The target was an Asp23/Gls24 family envelope stress response protein from Amycolatopsis.

Target sequence: MTTVAPRAVRRIAARAAREVGGVDGAVTAEATVDGEVTTLDIRLPVTYPAPIAATAERVRVHLRERAADLTGLRVERVDITIAGGAR

Starting binder: MLRVLLRVFRDGDRLVAVLTDAETGDVFVTATEPDLSRPGLERLVARMSRFADLTLVVADKDGYEFEGIAPDLQ

A model of the two together, with the target as the first chain:
Amino acid sequence: MTTVAPRAVRRIAARAAREVGGVDGAVTAEATVDGEVTTLDIRLPVTYPAPIAATAERVRVHLRERAADLTGLRVERVDITIAGGAR
Amino acid sequence: MLRVLLRVFRDGDRLVAVLTDAETGDVFVTATEPDLSRPGLERLVARMSRFADLTLVVADKDGYEFEGIAPDLQ
């Protein structure tokens, strides 16, 4: 049995989000873990001229894949809030 | 790069691995392995290696310690 602490999930998620093109700056991630399921809450800094909605969707896809690969948890939901100068 | 410490030790009828922040002691991952043999130990360490690049630094009667770097746990 392997148990991954929420603080580890948070760090993995923040780093993974920064790997996506268009994300520039500090990513804030919070995570809840319930059994084998996690929910992520991400504040995402998208830098012009990256398209906000498309960038957020690339982040969502990447986080689902990366978190599952590293932790074995299923990502049930990724809530994204856009931060910084993007409008 | 986040530096981590892995301790592996026997707890009754199973092996236990605990991965912590080397500076704060915060626990990131715990795992257990019921096979106390050498192959069991190797499988347990392999599972923990998904989280960090680990190098064995202590092996004695109380267990094993590894140092590592966890690039994905920034």

All structures and outcomes described here were predicted by a model, and none was measured in an experiment.

The first round made the binder replacement A31→S, and the design ranked about the same. A31, on the binder's third strand, had rested against target T2. Serine kept that contact and added a hydrogen bond to T2, and binder T32 gained one to the backbone of target M1. However, binder R47 lost its bond to T2, so the changes may have cancelled out. The starting design remained the running best.

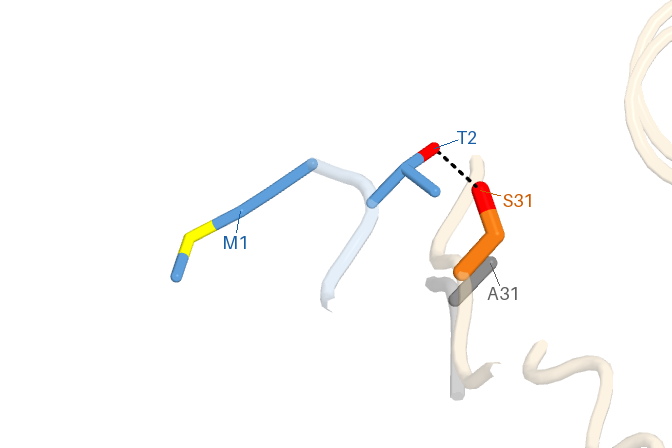
A31→S beside target M1 and T2, with the old side chain in gray, the new one in orange and target residues in blue. These views use one predicted model apiece and draw its polar contacts as dashes; a bond that most other predictions lack is treated as absent in the text.

With L73→F, predicted affinity fell sharply. In the binder's C-terminal loop, L73 had nestled against target A8, R11 and I12 and made a backbone hydrogen bond to R11. The model could not place the variant reliably, leaving no new contacts to explain why the ring fared badly in this sequence.

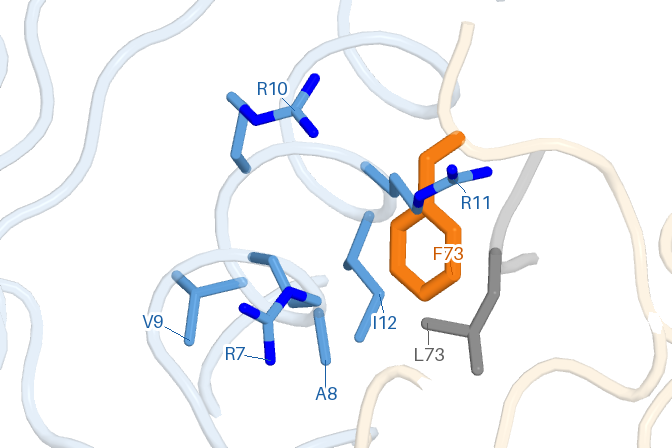
L73→F laid onto the earlier design's pose, with target R7 through I12.

Next came V29→A, which ranked far worse. V29, on the binder's third strand, had lain against target V4, and the variant had no dependable binding arrangement. Alanine lacks valine's two methyl branches, so it probably gave up a useful hydrophobic contact between the strands.

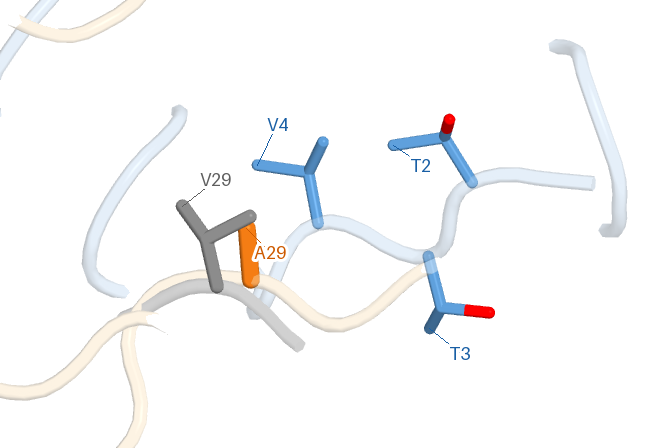
V29→A opposite target T2, T3 and V4.

The pair R47→M + Q74→Y was strongly disfavored by the calculation. R47, in the binder's first helix, had hydrogen-bonded to target T2, while the terminal Q74 had only grazed target R11, R15 and R18. Methionine cannot donate that bond, but with two replacements and no trustworthy complex, neither could be singled out.

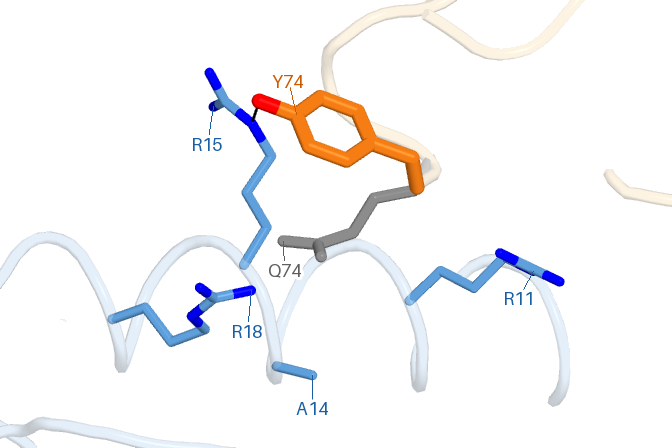
Q74→Y near target R11, A14, R15 and R18.

D72→H left predicted affinity essentially unchanged. The binder's loop residue D72 had touched target L70 and formed a salt bridge with target R66, but it also sat near the like charge of target E19. Histidine shed both the attraction and the repulsion, kept the L70 contact and gained a backbone-to-backbone hydrogen bond with target I12. The trade appeared to be even, and it was not kept.

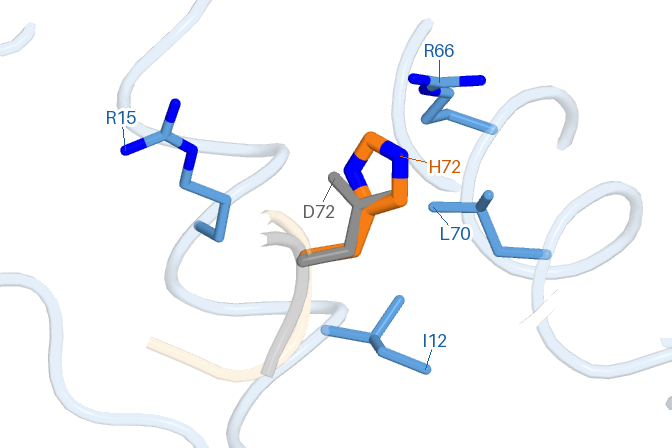
D72→H among target I12, R15, R66 and L70.

After F28→L + Q74→E, the design was much less likely to bind, by the model. Binder F28 had paired its backbone with target A5 and spread its ring across target R7, A8 and R11, whereas binder Q74 had hardly engaged the target. No convincing complex emerged. Losing the broad aromatic surface was a plausible cause, although the glutamate could also have contributed.

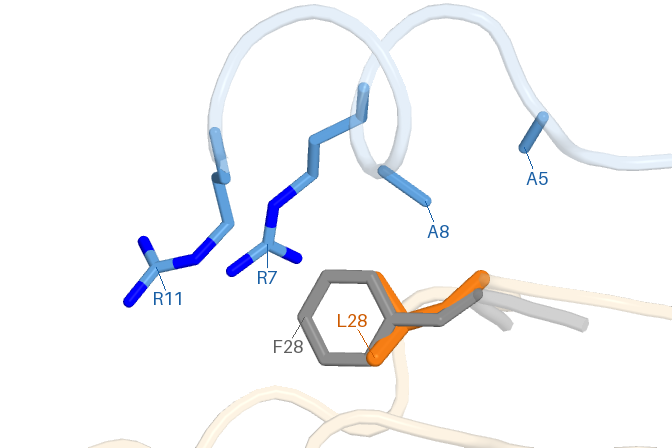
F28→L with target A5, R7, A8 and R11.

L73→T ranked far below the running best, and the model found no reliable way to seat it. Threonine is shorter and more polar than leucine, so it probably covered the patch formed by target A8, R11 and I12 less well.

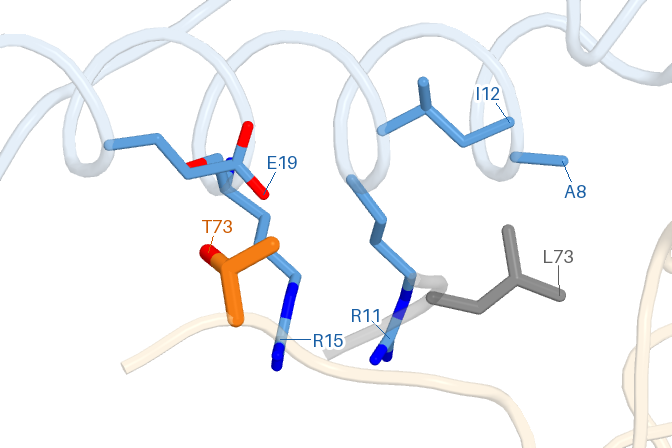
L73→T laid onto the earlier design's pose, near target A8, R11 and I12.

Predicted affinity was also much lower with T30→Q. Binder T30 had shared a backbone hydrogen bond with target T3, and the variant's placement was uncertain. Glutamine could in principle make the same bond, but a β-branched residue such as threonine favors an extended strand, which may have supported the pairing.

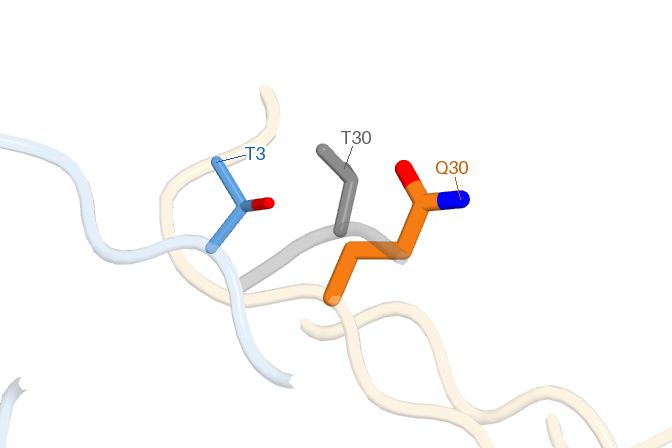
T30→Q across from target T3.

Round nine tried D72→N, which ranked better. Asparagine stayed against target L70 while giving up both the salt bridge to target R66 and the repulsion from target E19. Histidine had also removed the negative charge, without a gain, so the benefit probably depended on a neutral, polar group of nearly aspartate's shape. This design became the running best.

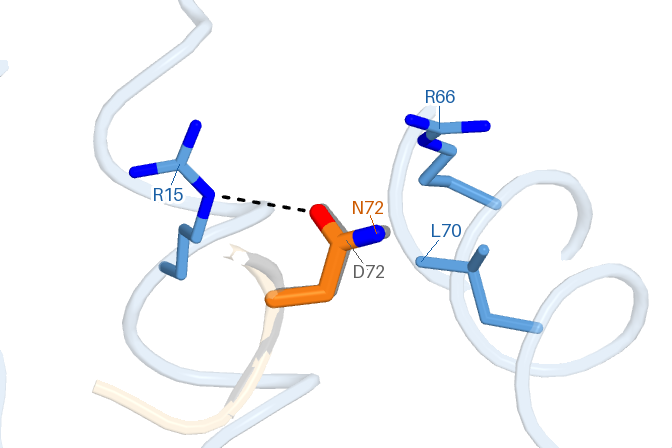
D72→N beside target R15, R66 and L70.

On that background, E42→M made no appreciable difference to the ranking. Neither side chain at this position in the binder's first helix held a steady contact with the target, which fitted the neutral result. E42 was retained.

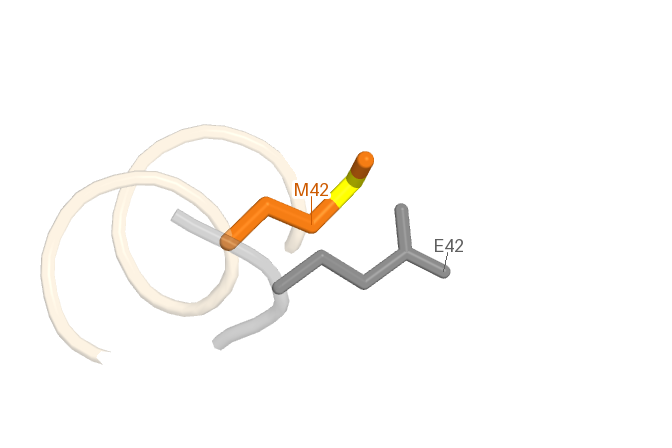
E42→M, with no target residue close enough to be drawn.

Predicted affinity rose with A31→S + E33→D, both on the binder's third strand. Where alanine had simply touched target T2, serine also hydrogen-bonded to it and to the backbone of target M1. Binder position 33 had no lasting target contact before or after. Elsewhere, binder R47 lost its bond to T2, and binder L73 its packing against target R11. Serine alone had been neutral in the starting design, so the gain could not be assigned to either replacement. Both were carried forward.

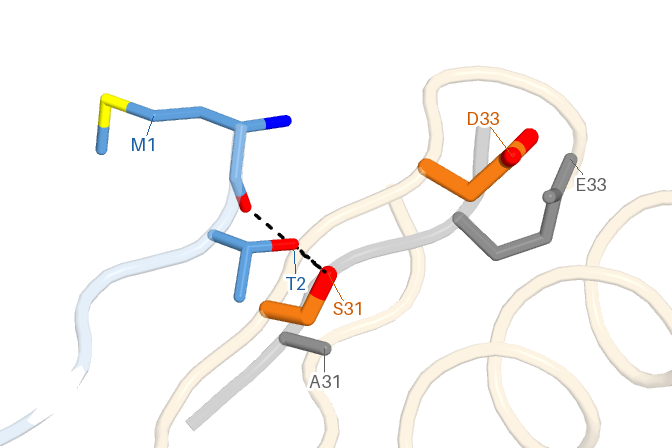
A31→S + E33→D with target M1 and T2.

P71→E ranked worse than this new running best. The binder's loop kept its backbone hydrogen bond from position 71 to target R15, and binder L2 and L73 picked up contacts with target R11. However, binder R50 parted from target L70, and binder F51 from target V4 and T71. Proline's rigidity may have helped hold the loop and helix in a productive arrangement.

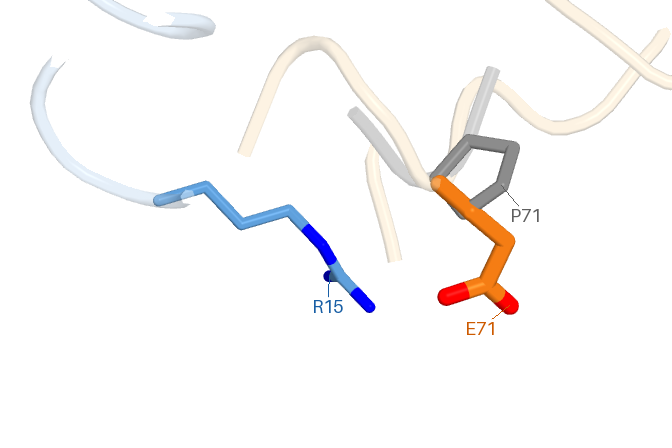
P71→E next to target R15.

The calculation heavily disfavored D26→Y + T32→Y. The binder's loop residue D26 had leaned on target R7, and T32, at the other end of the paired stretch, had bonded to target M1 through the backbone. The variant could not be positioned with confidence. Either bulky ring might have disturbed the pairing, but their effects were not separated.

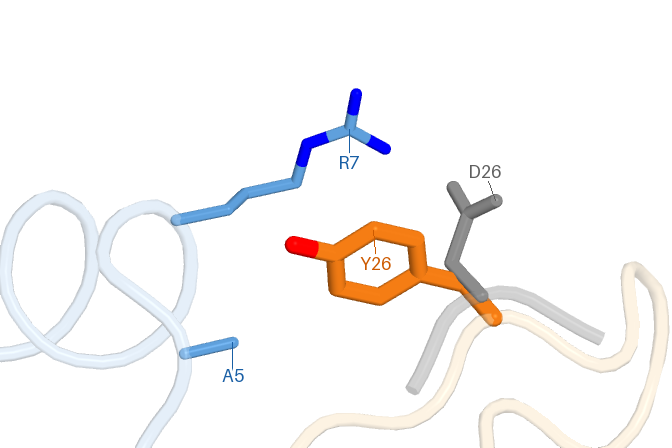
D26→Y near target A5 and R7.

R50→Q lowered predicted affinity. From the binder's first helix, R50 had hydrogen-bonded to the backbone of target D69 and lain against target L70. Glutamine only brushed those residues, and neighboring binder F51 lost contact with target T71. Arginine's longer reach therefore seemed important.

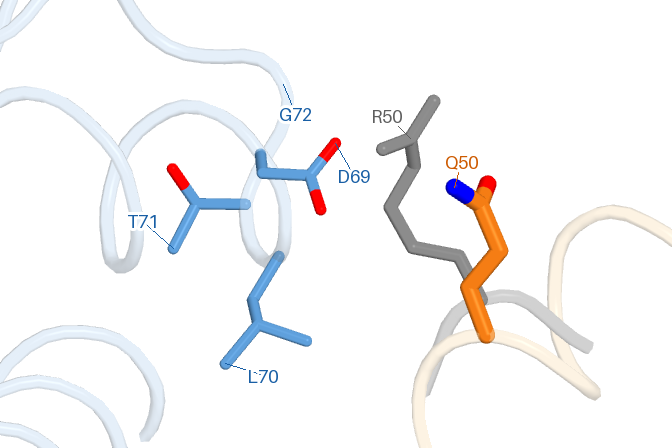
R50→Q facing target D69, L70, T71 and G72.

F51→A + P71→S made binding far less likely, by the model. Binder F51 had contacted target V4 and T71, and the backbone of binder P71 had bonded to target R15. No credible complex was predicted. The pair removed both a large hydrophobic group and a restraint on the loop, and either loss could have mattered.

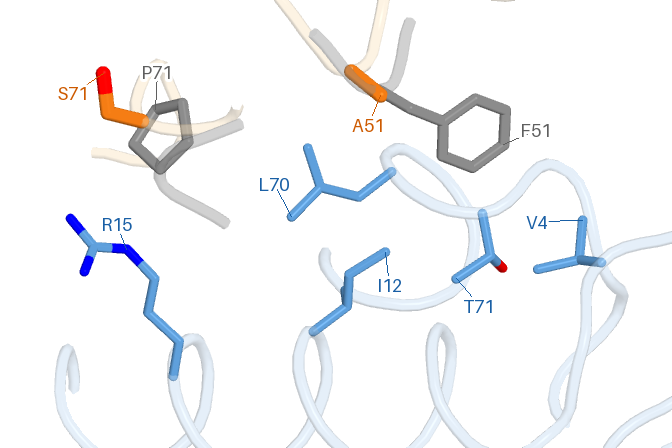
F51→A + P71→S laid onto the earlier design's pose, with target V4, I12, R15, L70 and T71.

Round sixteen returned to L73→F, and predicted affinity rose sharply. In the running best, leucine had touched target A8 and I12, with a backbone hydrogen bond to target R11. Phenylalanine lost that bond but packed against all three residues, and binder Q74 now settled onto R11 and hydrogen-bonded to it through the backbone. The variant became the running best.

The same replacement had ranked far worse in round two, before the binder carried S31, D33 and N72. The adjacent N72 may have let the loop accommodate the ring, although no variant isolated that effect. A rejected replacement can thus deserve another try once its surroundings have changed.

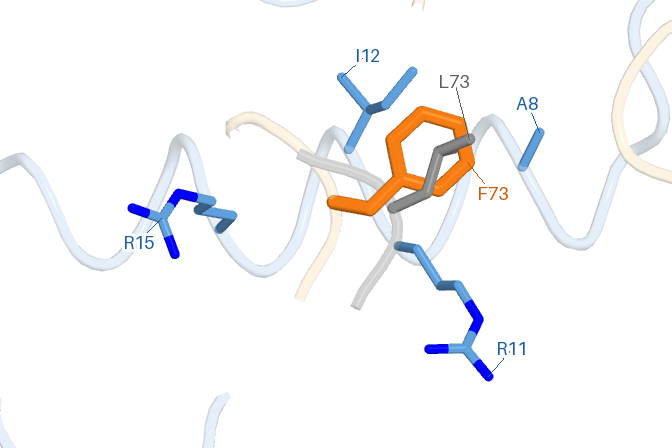
L73→F with target A8, R11, I12 and R15.

Q74→R ranked far worse. Besides its backbone bonds to target R11, binder Q74 had by now been lying against target R11, A14 and R15. With arginine, the model gave no dependable placement. Adding positive charge beside these target arginines probably caused repulsion, although poor steric fit was also possible.

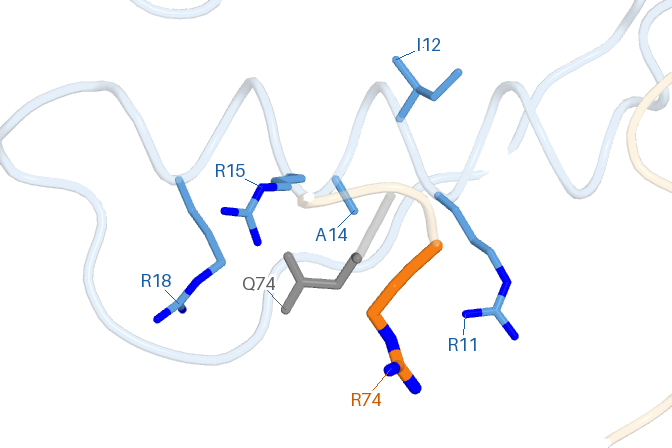
Q74→R laid onto the earlier design's pose, near target R11, A14, R15 and R18.

With N72→L, predicted affinity fell steeply. In the running best, binder N72 had a hydrogen bond to target R66, which leucine's side chain could not make. Contact with target L70 survived, and binder F73 gained a backbone bond to target R11. However, binder D21 lost its salt bridge to R11, and binder R50 and F51 lost their packing against target L70 and V4, respectively. A small polar amide apparently suited this partly charged site better than a hydrocarbon.

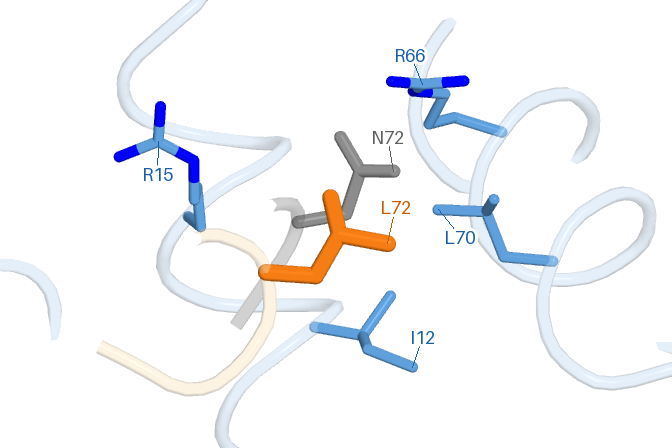
N72→L among target I12, R15, R66 and L70.

L2→I, near the binder's N-terminus, was strongly disfavored by the calculation. Both isomers touched target R11, and binder D26 gained a salt bridge to target R7. Yet binder V27 lost its backbone bond to R7, binder Q74 its backbone pairing with R11, and binder R50 its contact with target L70. Moving the side chain's branch point may have shifted how the whole binder sat.

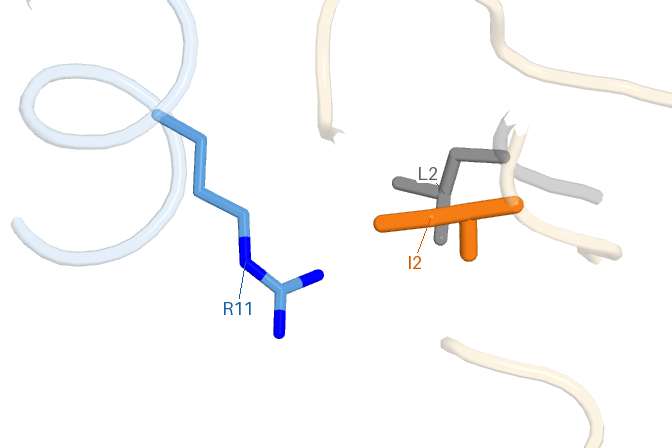
L2→I beside target R11.

The best design overall came from round sixteen. It carried A31→S + E33→D + D72→N + L73→F, ranked far better than the start and had a confidently predicted interface.

Final binder: MLRVLLRVFRDGDRLVAVLTDAETGDVFVTSTDPDLSRPGLERLVARMSRFADLTLVVADKDGYEFEGIAPNFQ

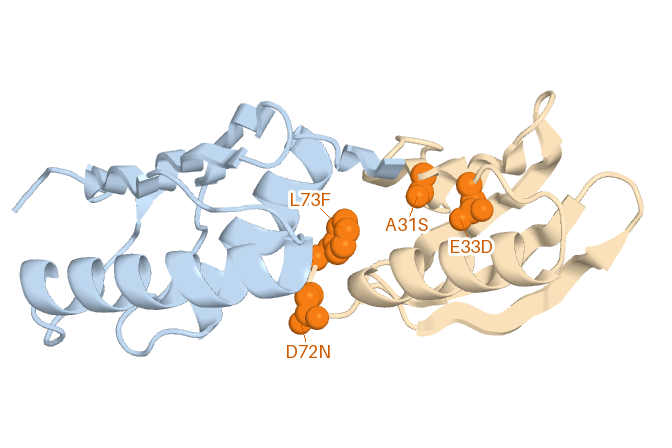
The whole final complex, with the target in pale blue, the binder in pale orange and side chains that differ from the start as orange spheres.

Against this target, the predictions favored a binder strand whose backbone at F28, T30 and T32 paired with target A5, T3 and M1. They preferred β-branched residues at binder positions 29 and 30, and S31 when accompanied by D33. In the binder's helix, they favored the long R50 reaching target D69 and L70. The aromatic F28 and F51 supplied broad packing, although each was only replaced as part of a pair.

In the binder's C-terminal loop, the calculation preferred a rigid P71, a small neutral amide at 72 near target R66, and an uncharged Q74 along target R11 and R15. An aromatic F73 over target A8, R11 and I12 was favored only once the other retained replacements were present. The predictions argued against shrinking binder V29 or residue 73, shortening R50, placing leucine at 72 or arginine at 74, and assuming that a swap as modest as L2→I would be harmless.